# Minibinder design against TrpR (YerC/YecD)

The target is TrpR, YerC/YecD, from Pseudomonadota.

Target sequence: MRPVFKEAEESLYQTILTLENENECRCFFSDLCTPAELEALIDRWAVVPHIANGLPYRRIHEMTGVSVTTIGRVARFLTDGSGGYKNALKKWSSAPYAANSRSNKDD

Starting minibinder: MSKEELEAARELLQRLFASGGPESEEMAFEVLEYVQEGKLIEALNAFVDFLEKAEEQGPFSEEEQEDFAAFQDDLHEAAKEQNQ

Modelled complex:
């Protein structure tokens, strides 16, 4: 690990906390990631709800095209990770956006 | 797990083992040990670690993806039955 990694890691988290809307997130992550890196992040998130809902891994692969390795890795972290996926799912289902999804504020 | 399911798992792991190096060999053996001990969640996690290492040699074919997903589903279902 390079000498400045800890300071840079904290700075990255602090910067992400300043993003105020989807467009800011899109711009920041598009600049930060290669297309392949961003696709990998999206793939990981895409399978989280399906795993939480108990769908078979074969079905998740068929539905999403995401590799079975990624599906297995996400399932492990959903159960035994740092709690990041579980917390995000909880906030998503109870957030004002989720509560307003039927009316969609951006329509 | 049934005797037939254990033999199928053994054959799958042996096929994957033949395609990897010494580190892949140890990881595949660890999966088999967990299966034989009935530690099926641990086996599932070890299998994912093995898959990550194996993918360093290139992406899996769709047939391999289906086989591996089926094995993961088998382990997951057996683990759920153990906890009932």
């Amino acid at each position: 690990m390079r000498p400045v990694f800890k300071e840079a890691e904290e700075s990255l988290y602090q910067t992400i906390l300043t993003l105020e809307n989807e467009n800011e997130c899109r711009c920041f992550f598009s600049d930060l990631c290669t297309p392949a890196e961003l696709e990998a992040l999206i793939d990981r998130w895409a399978v989280v709800p399906h795993i939480a809902n108990g769908l078979p891994y074969r079905r998740i692969h068929e539905m999403t095209g995401v590799s079975v390795t990624t599906i297995g890795r996400v399932a492990r972290f959903l159960t035994d990770g740092s709690g990041g996926y579980k917390n995000a799912l909880k906030k998503w289902s109870s957030a004002p956006y989720a509560a307003n999804s039927r009316s969609n504020k951006d329509d | 797990m049934s005797k037939e399911e254990l033999e199928a798992a053994r054959e799958l792991l042996q096929r994957l083992f033949a395609s990897g190096g010494p580190e892949s060999e140890e990881m595949a053996f660890e999966v088999l040990e967990y299966v034989q001990e009935g530690k099926l969640i641990e086996a599932l996690n070890a299998f994912v670690d093995f898959l990550e290492k194996a993918e360093e040699q290139g992406p899996f074919s769709e047939e391999e993806q289906e086989d591996f997903a089926a094995f993961q589903d088998d382990l997951h279902e057996a683990a759920k039955e153990q906890n009932q």

All structures and changes in binding described here come from computation, not from measurement.

## 1. D49N+E55A

The D49N+E55A mutant is predicted to be strongly affinity-reducing relative to the starting design, which remains the parent (the best design so far). Both positions lie on binder helix 3, where D49 forms a salt bridge with target R76 and E55 hydrogen-bonds to target T69. Asparagine lacks the charge for the first interaction, and alanine has no polar group for the second. The mutant cannot be placed reliably on the target, so either loss, or both, could be responsible.

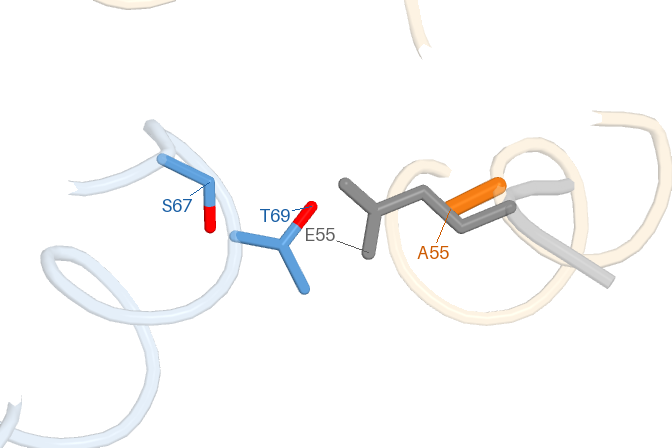
E55A near target S67 and T69, with the old side chain in gray, the new one in orange and target residues in blue. In every panel, a dashed line is a polar contact in that particular model; the description keeps to bonds found in a majority of the models.

## 2. E5Q+Q72M

As a result of E5Q+Q72M, a large amount of predicted affinity is gained, and this design becomes the parent. Binder position 5, on helix 1, has no lasting contact with the target as either residue. On helix 4, Q72 rests against target Y57, whereas M72 reaches both Y57 and V68. Binder H76 also settles against Y57. A flexible, nonpolar methionine plausibly suits this aromatic and aliphatic surface better than an amide does. The contacts point to Q72M, although it is not tested apart from E5Q.

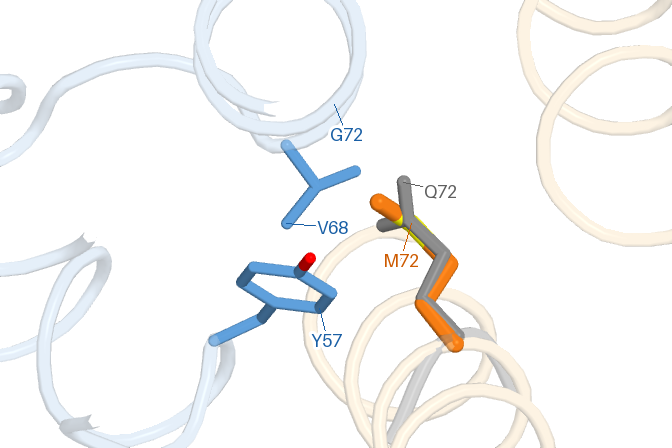
Q72M with target Y57, V68 and G72.

## 3. A69N+M72F

The computed read on A69N+M72F is a large loss in affinity, so the parent is kept. On binder helix 4, the small A69 lies against target R58, and M72 spans target Y57 and V68. The replacements put a larger, polar group at the first position and a rigid ring at the second. Crowding is a possible explanation, but no dependable model of the complex emerges to support it.

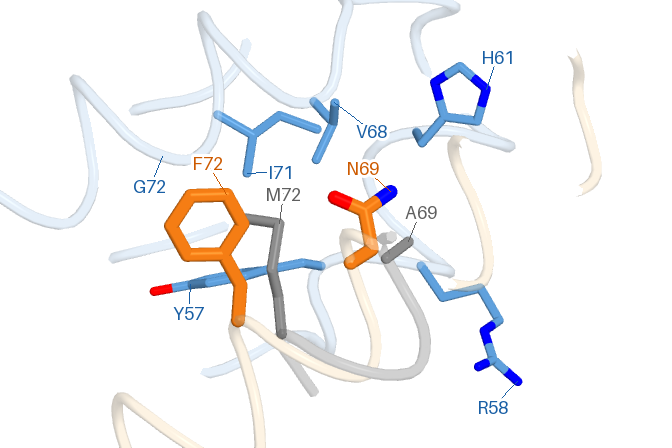
A69N+M72F among target Y57, R58, H61, V68, I71 and G72.

## 4. L51M+H76F

The binder carrying L51M+H76F underperforms the parent in predicted binding and is dropped. On binder helix 3, M51 keeps the leucine's contact with target T69 and extends to V68, while binder V48 gains contact with target R76. On helix 4, F76 only grazes target Y57, which the histidine sits firmly against. The weaker contact with Y57 may outweigh the additions, though the round does not separate the two replacements.

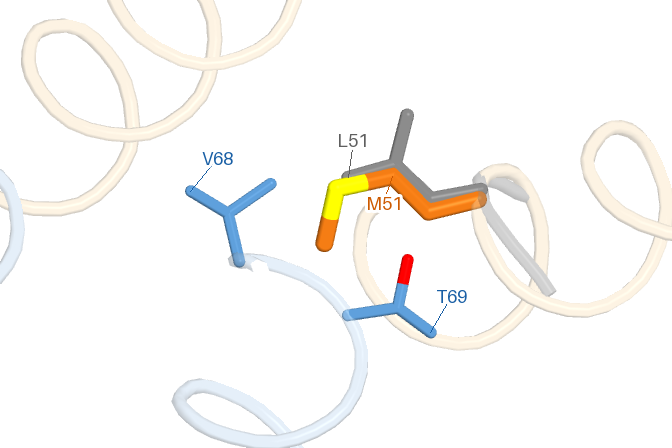
L51M beside target V68 and T69.

## 5. L51T+M72F

With L51T+M72F applied, binding is expected to be sharply reduced, and the parent stands. Binder T51 stays against target T69 and adds a hydrogen bond to it, while F72 touches target G72 as well as Y57 and V68. Elsewhere, binder V48 meets target R76, E55 hydrogen-bonds to target S67, and F60 reaches target V68, which binder Q65 no longer lies against.

These mostly added contacts do not explain the drop. M72F is shared with round 3, suggesting that the ring fits poorly, but it has a partner replacement both times.

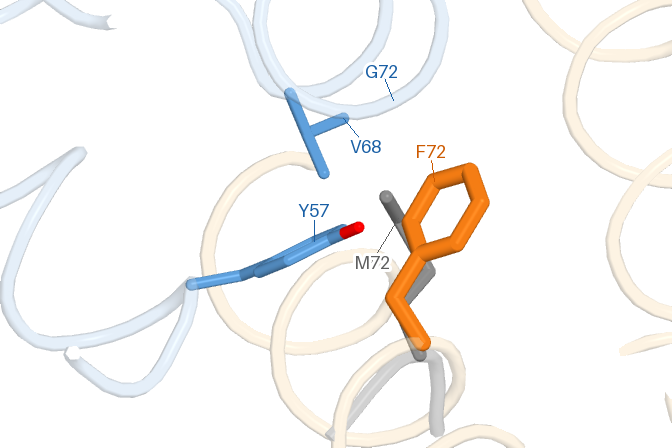
M72F with target Y57, V68 and G72.

## 6. N45M+E62D

N45M+E62D amounts to a downgrade in predicted binding and is not carried forward. On binder helix 3, M45 lies along target R76 much as the asparagine does. On helix 4, E62 touches and hydrogen-bonds to target H61, but D62 holds no stable contact. Aspartate has the same charge and is one methylene shorter, so reach probably matters here. Binder V48 also loses target R73, and binder M72 loses target V68.

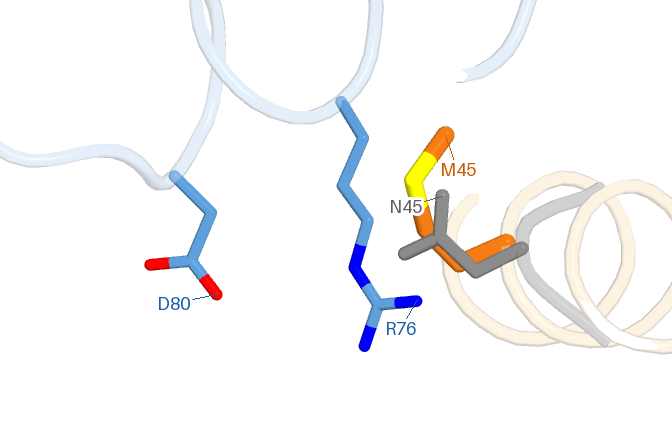
N45M near target R76 and D80.

## 7. L44A+E52W

The L44A+E52W mutant is classed as affinity-reducing in the prediction, leaving the parent unchanged. Both positions are on binder helix 3. L44 only brushes target Y57, and alanine gives up that contact. W52 still covers target T69 and R73, but cannot form the glutamate's salt bridge with R73, and its bulk seems a poor substitute for charge. Binder Q65 and M72 also come away from target V68, while binder A69 gains target Y57.

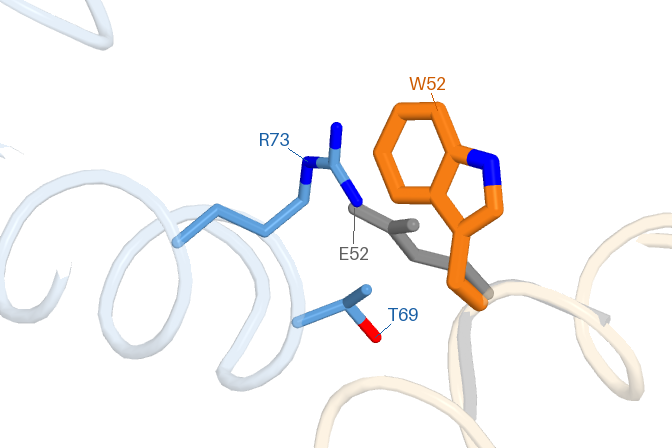
E52W against target T69 and R73.

## 8. E62D+M72S

As a result of E62D+M72S, much of the predicted affinity is lost, and the parent is retained. Binder D62 again fails to engage target H61. The small, polar S72 keeps target Y57 but no longer reaches V68. Binder Q65 and F68 also lose target V68, and binder H76 loses Y57. The drop is larger than in round 6, which shares E62D. This fits the idea that methionine helps seat helix 4 on the target's nonpolar patch.

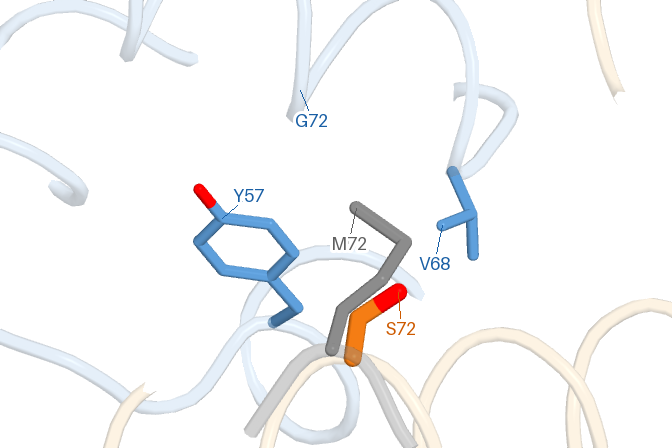
M72S with target Y57, V68 and G72.

## 9. E52H+E55Q

For E52H+E55Q, the prediction is a loss in affinity, so neither replacement is kept. Binder H52 makes only marginal contact with target T69 and R73, and the salt bridge to R73 disappears. Binder Q55 preserves the hydrogen bond to T69 and also leans against it. As in round 7, the missing salt bridge is a likely cause, although this pair removes negative charge at both positions.

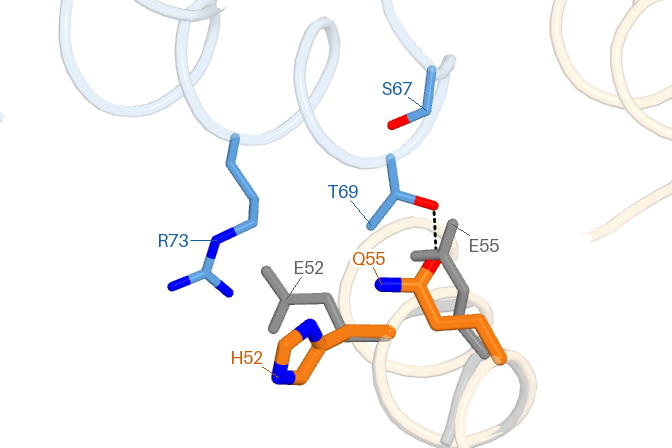
E52H+E55Q facing target S67, T69 and R73.

## 10. L51R+E55F

The binder carrying L51R+E55F falls far short of the parent in predicted binding and is set aside. In the parent, both binder residues meet target T69, L51 through nonpolar contact and E55 through a hydrogen bond. Phenylalanine cannot make that bond, and arginine brings positive charge toward a target helix that already carries R73 and R76. These explanations rest on chemistry alone, because the mutant's position on the target is uncertain.

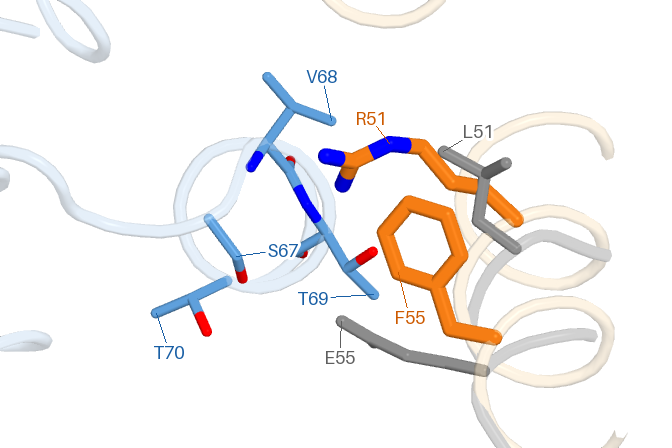
L51R+E55F laid onto the parent's pose, with target S67, V68, T69 and T70.

## 11. E66L+A70D

With E66L+A70D applied, predicted binding is enhanced, and this design becomes the parent. On binder helix 4, E66 has no persistent target contact and A70 just skims target R58. After the change, both L66 and D70 lie against R58, and D70 forms a salt bridge with it. Arginine has a hydrocarbon stem and a charged tip, so a nonpolar neighbor and an acidic one plausibly complement each other. Neither replacement is tested alone.

In the new parent's model, binder D49 pairs with both target R73 and R76, and binder N45 hydrogen-bonds to R76.

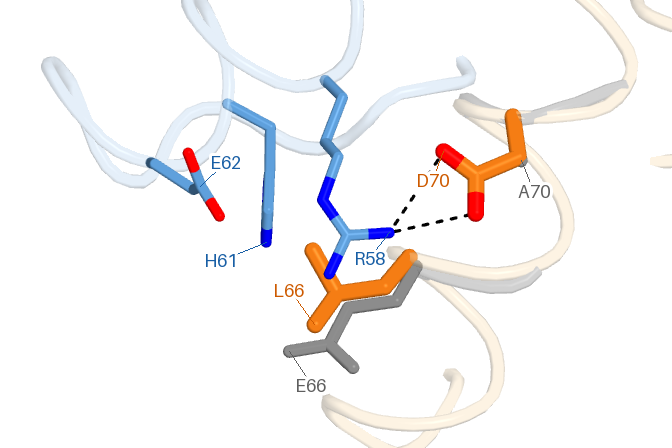
E66L+A70D near target R58, H61 and E62.

## 12. N45Y+M72Y

N45Y+M72Y is a major downgrade to predicted binding, and the parent stays. Binder Y45 remains against target R76 and finds a hydrogen bond to target D80, but gives up the asparagine's hydrogen bonds with R76, including the backbone one. Binder Y72 keeps target Y57 and trades V68 for G72, while binder H76 loses Y57. Either replacement could be costly. Every design with a ring at binder position 72 has fared much worse, which suggests that the site prefers a flexible chain.

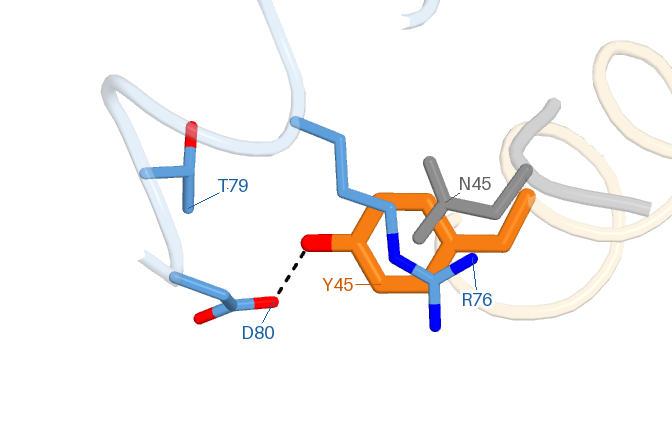
N45Y near target R76, T79 and D80.

## 13. D49W+E55T

The predicted classification of D49W+E55T is strongly affinity-reducing, and the pair is discarded. Binder W49 makes only glancing contact with target R76, and the salt bridges to R73 and R76 are gone. Binder N45 also loses its hydrogen bonds with R76, and V48 loses R73. The shorter T55 still hydrogen-bonds to target T69 but no longer rests on it. Binder A69 gains target V68, yet the disruption around the arginines probably counts for more.

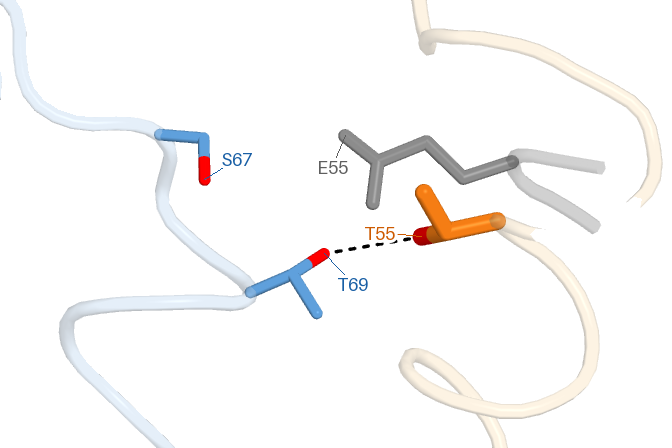
E55T beside target S67 and T69.

## 14. L44G+D49L

As a result of L44G+D49L, affinity is predicted to be lost, so the parent carries on. Neither new binder residue keeps a regular target contact: G44 drops the faint touch on Y57, and L49 drops the salt bridges to R73 and R76. Binder N45 again loses its hydrogen bonds with R76, hinting that D49 helps position that arginine. Binder A69 gains target Y57 and V68, while Q65 loses V68. Glycine may also weaken helix 3.

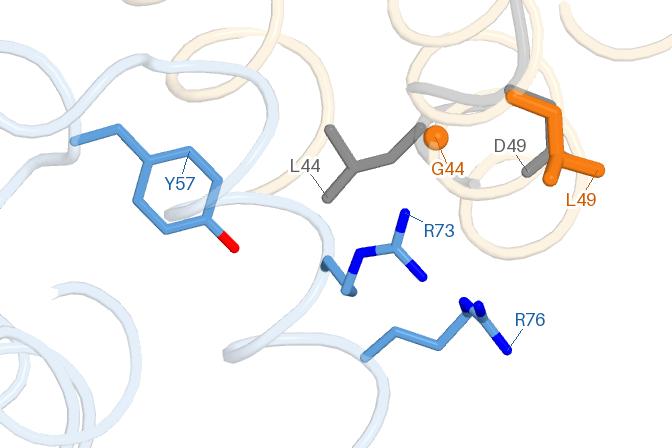
L44G+D49L with target Y57, R73 and R76.

## 15. L44Q+D73G

The computed verdict on L44Q+D73G is a large loss in affinity, and the parent is kept. On binder helix 4, D73 sits against target P56 and Y57 and hydrogen-bonds to the backbone of Y57 and R58. An aspartate is well suited to accepting bonds from exposed backbone NH groups near the start of a helix. Glycine retains only a trace of contact with Y57, and binder Q44 loses the leucine's light touch on the same residue.

Binder E62 and Q65 also lose some target contact, while L51, A69 and M72 gain some. D73G is the likelier cause, since L44 contributes so little directly, but it is not isolated.

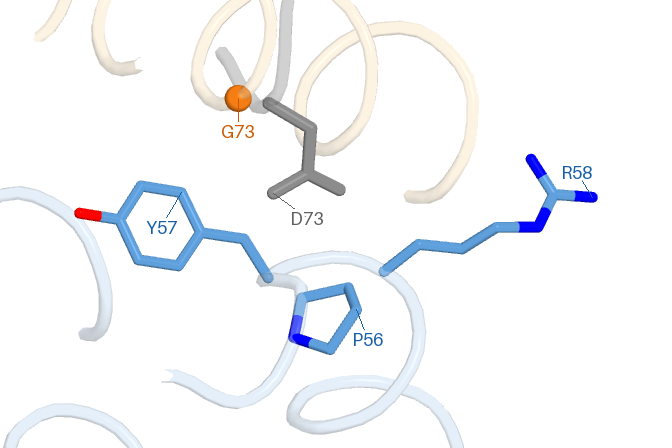
D73G facing target P56, Y57 and R58.

## 16. Q65V+H76L

The binder carrying Q65V+H76L is expected to bind less well than the parent and is not taken further. On binder helix 4, Q65 touches target H61, S67 and V68 and hydrogen-bonds to the V68 backbone. Valine keeps the contacts with H61 and V68, but loses S67 and cannot make the bond. Binder L76 still lies against target Y57, as the histidine does, so the missing amide at position 65 is the more evident explanation.

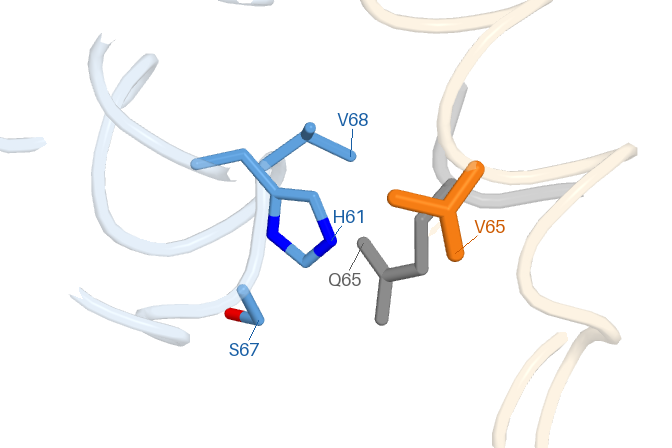
Q65V with target H61, S67 and V68.

## 17. E55Q+Q65Y

With E55Q+Q65Y applied, modelled binding is greatly reduced, and the parent is unchanged. Binder Y65 touches only target V68, without the backbone hydrogen bond. Binder Q55 loses target T69, although it holds that contact in round 9, so the tyrosine may be shifting the binder.

Wider changes fit this reading. Binder E62 no longer rests on target H61, F68 leaves target V68, and N45 loses its backbone bond with target R76. New contacts join binder I41, N45 and L66 to target T79, D80 and H61, respectively.

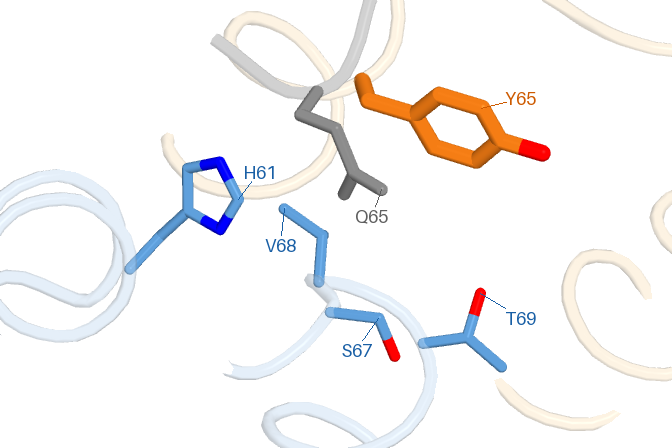
Q65Y among target H61, S67, V68 and T69.

## The best design

The best design comes from round 11 and carries E5Q+E66L+A70D+Q72M. It is predicted to bind far better than the starting design, with a confidently modelled interface.

Final sequence: MSKEQLEAARELLQRLFASGGPESEEMAFEVLEYVQEGKLIEALNAFVDFLEKAEEQGPFSEEEQLDFADFMDDLHEAAKEQNQ

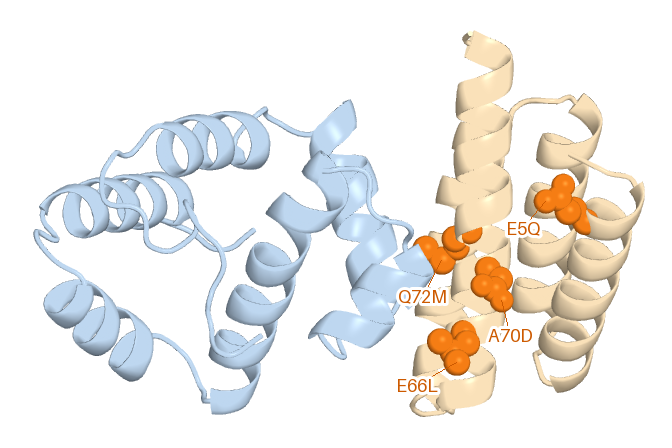
The whole final complex, with the target in pale blue, the binder in pale orange and side chains that differ from the start as orange spheres.

## What the target wants from a binder

The predictions favor an acidic face on binder helix 3, with D49 pairing with target R73 and R76, E52 with R73, and E55 hydrogen-bonding to T69. Beside them, binder N45 supplies hydrogen bonding to target R76, while V48 and L51 give nonpolar contact with target G72, R73 and T69.

On binder helix 4, they favor a flexible, nonpolar M72 across target Y57 and V68, supported by F68 and H76. Target R58 is best matched by a nonpolar L66, a small A69 and an acidic D70. The polar anchors appear to need the right length as well as the right chemistry: binder E62 reaches target H61, Q65 the backbone of V68, and D73 the backbone of Y57 and R58.

The predictions argue against removing the acids that face the arginines, shortening E62, stripping the hydrogen-bonding groups from Q65 or D73, and putting a ring or a small polar residue at binder position 72. Extra contacts alone are no guarantee of better predicted binding. Because every round changes a pair of residues, these single-position preferences remain inferences.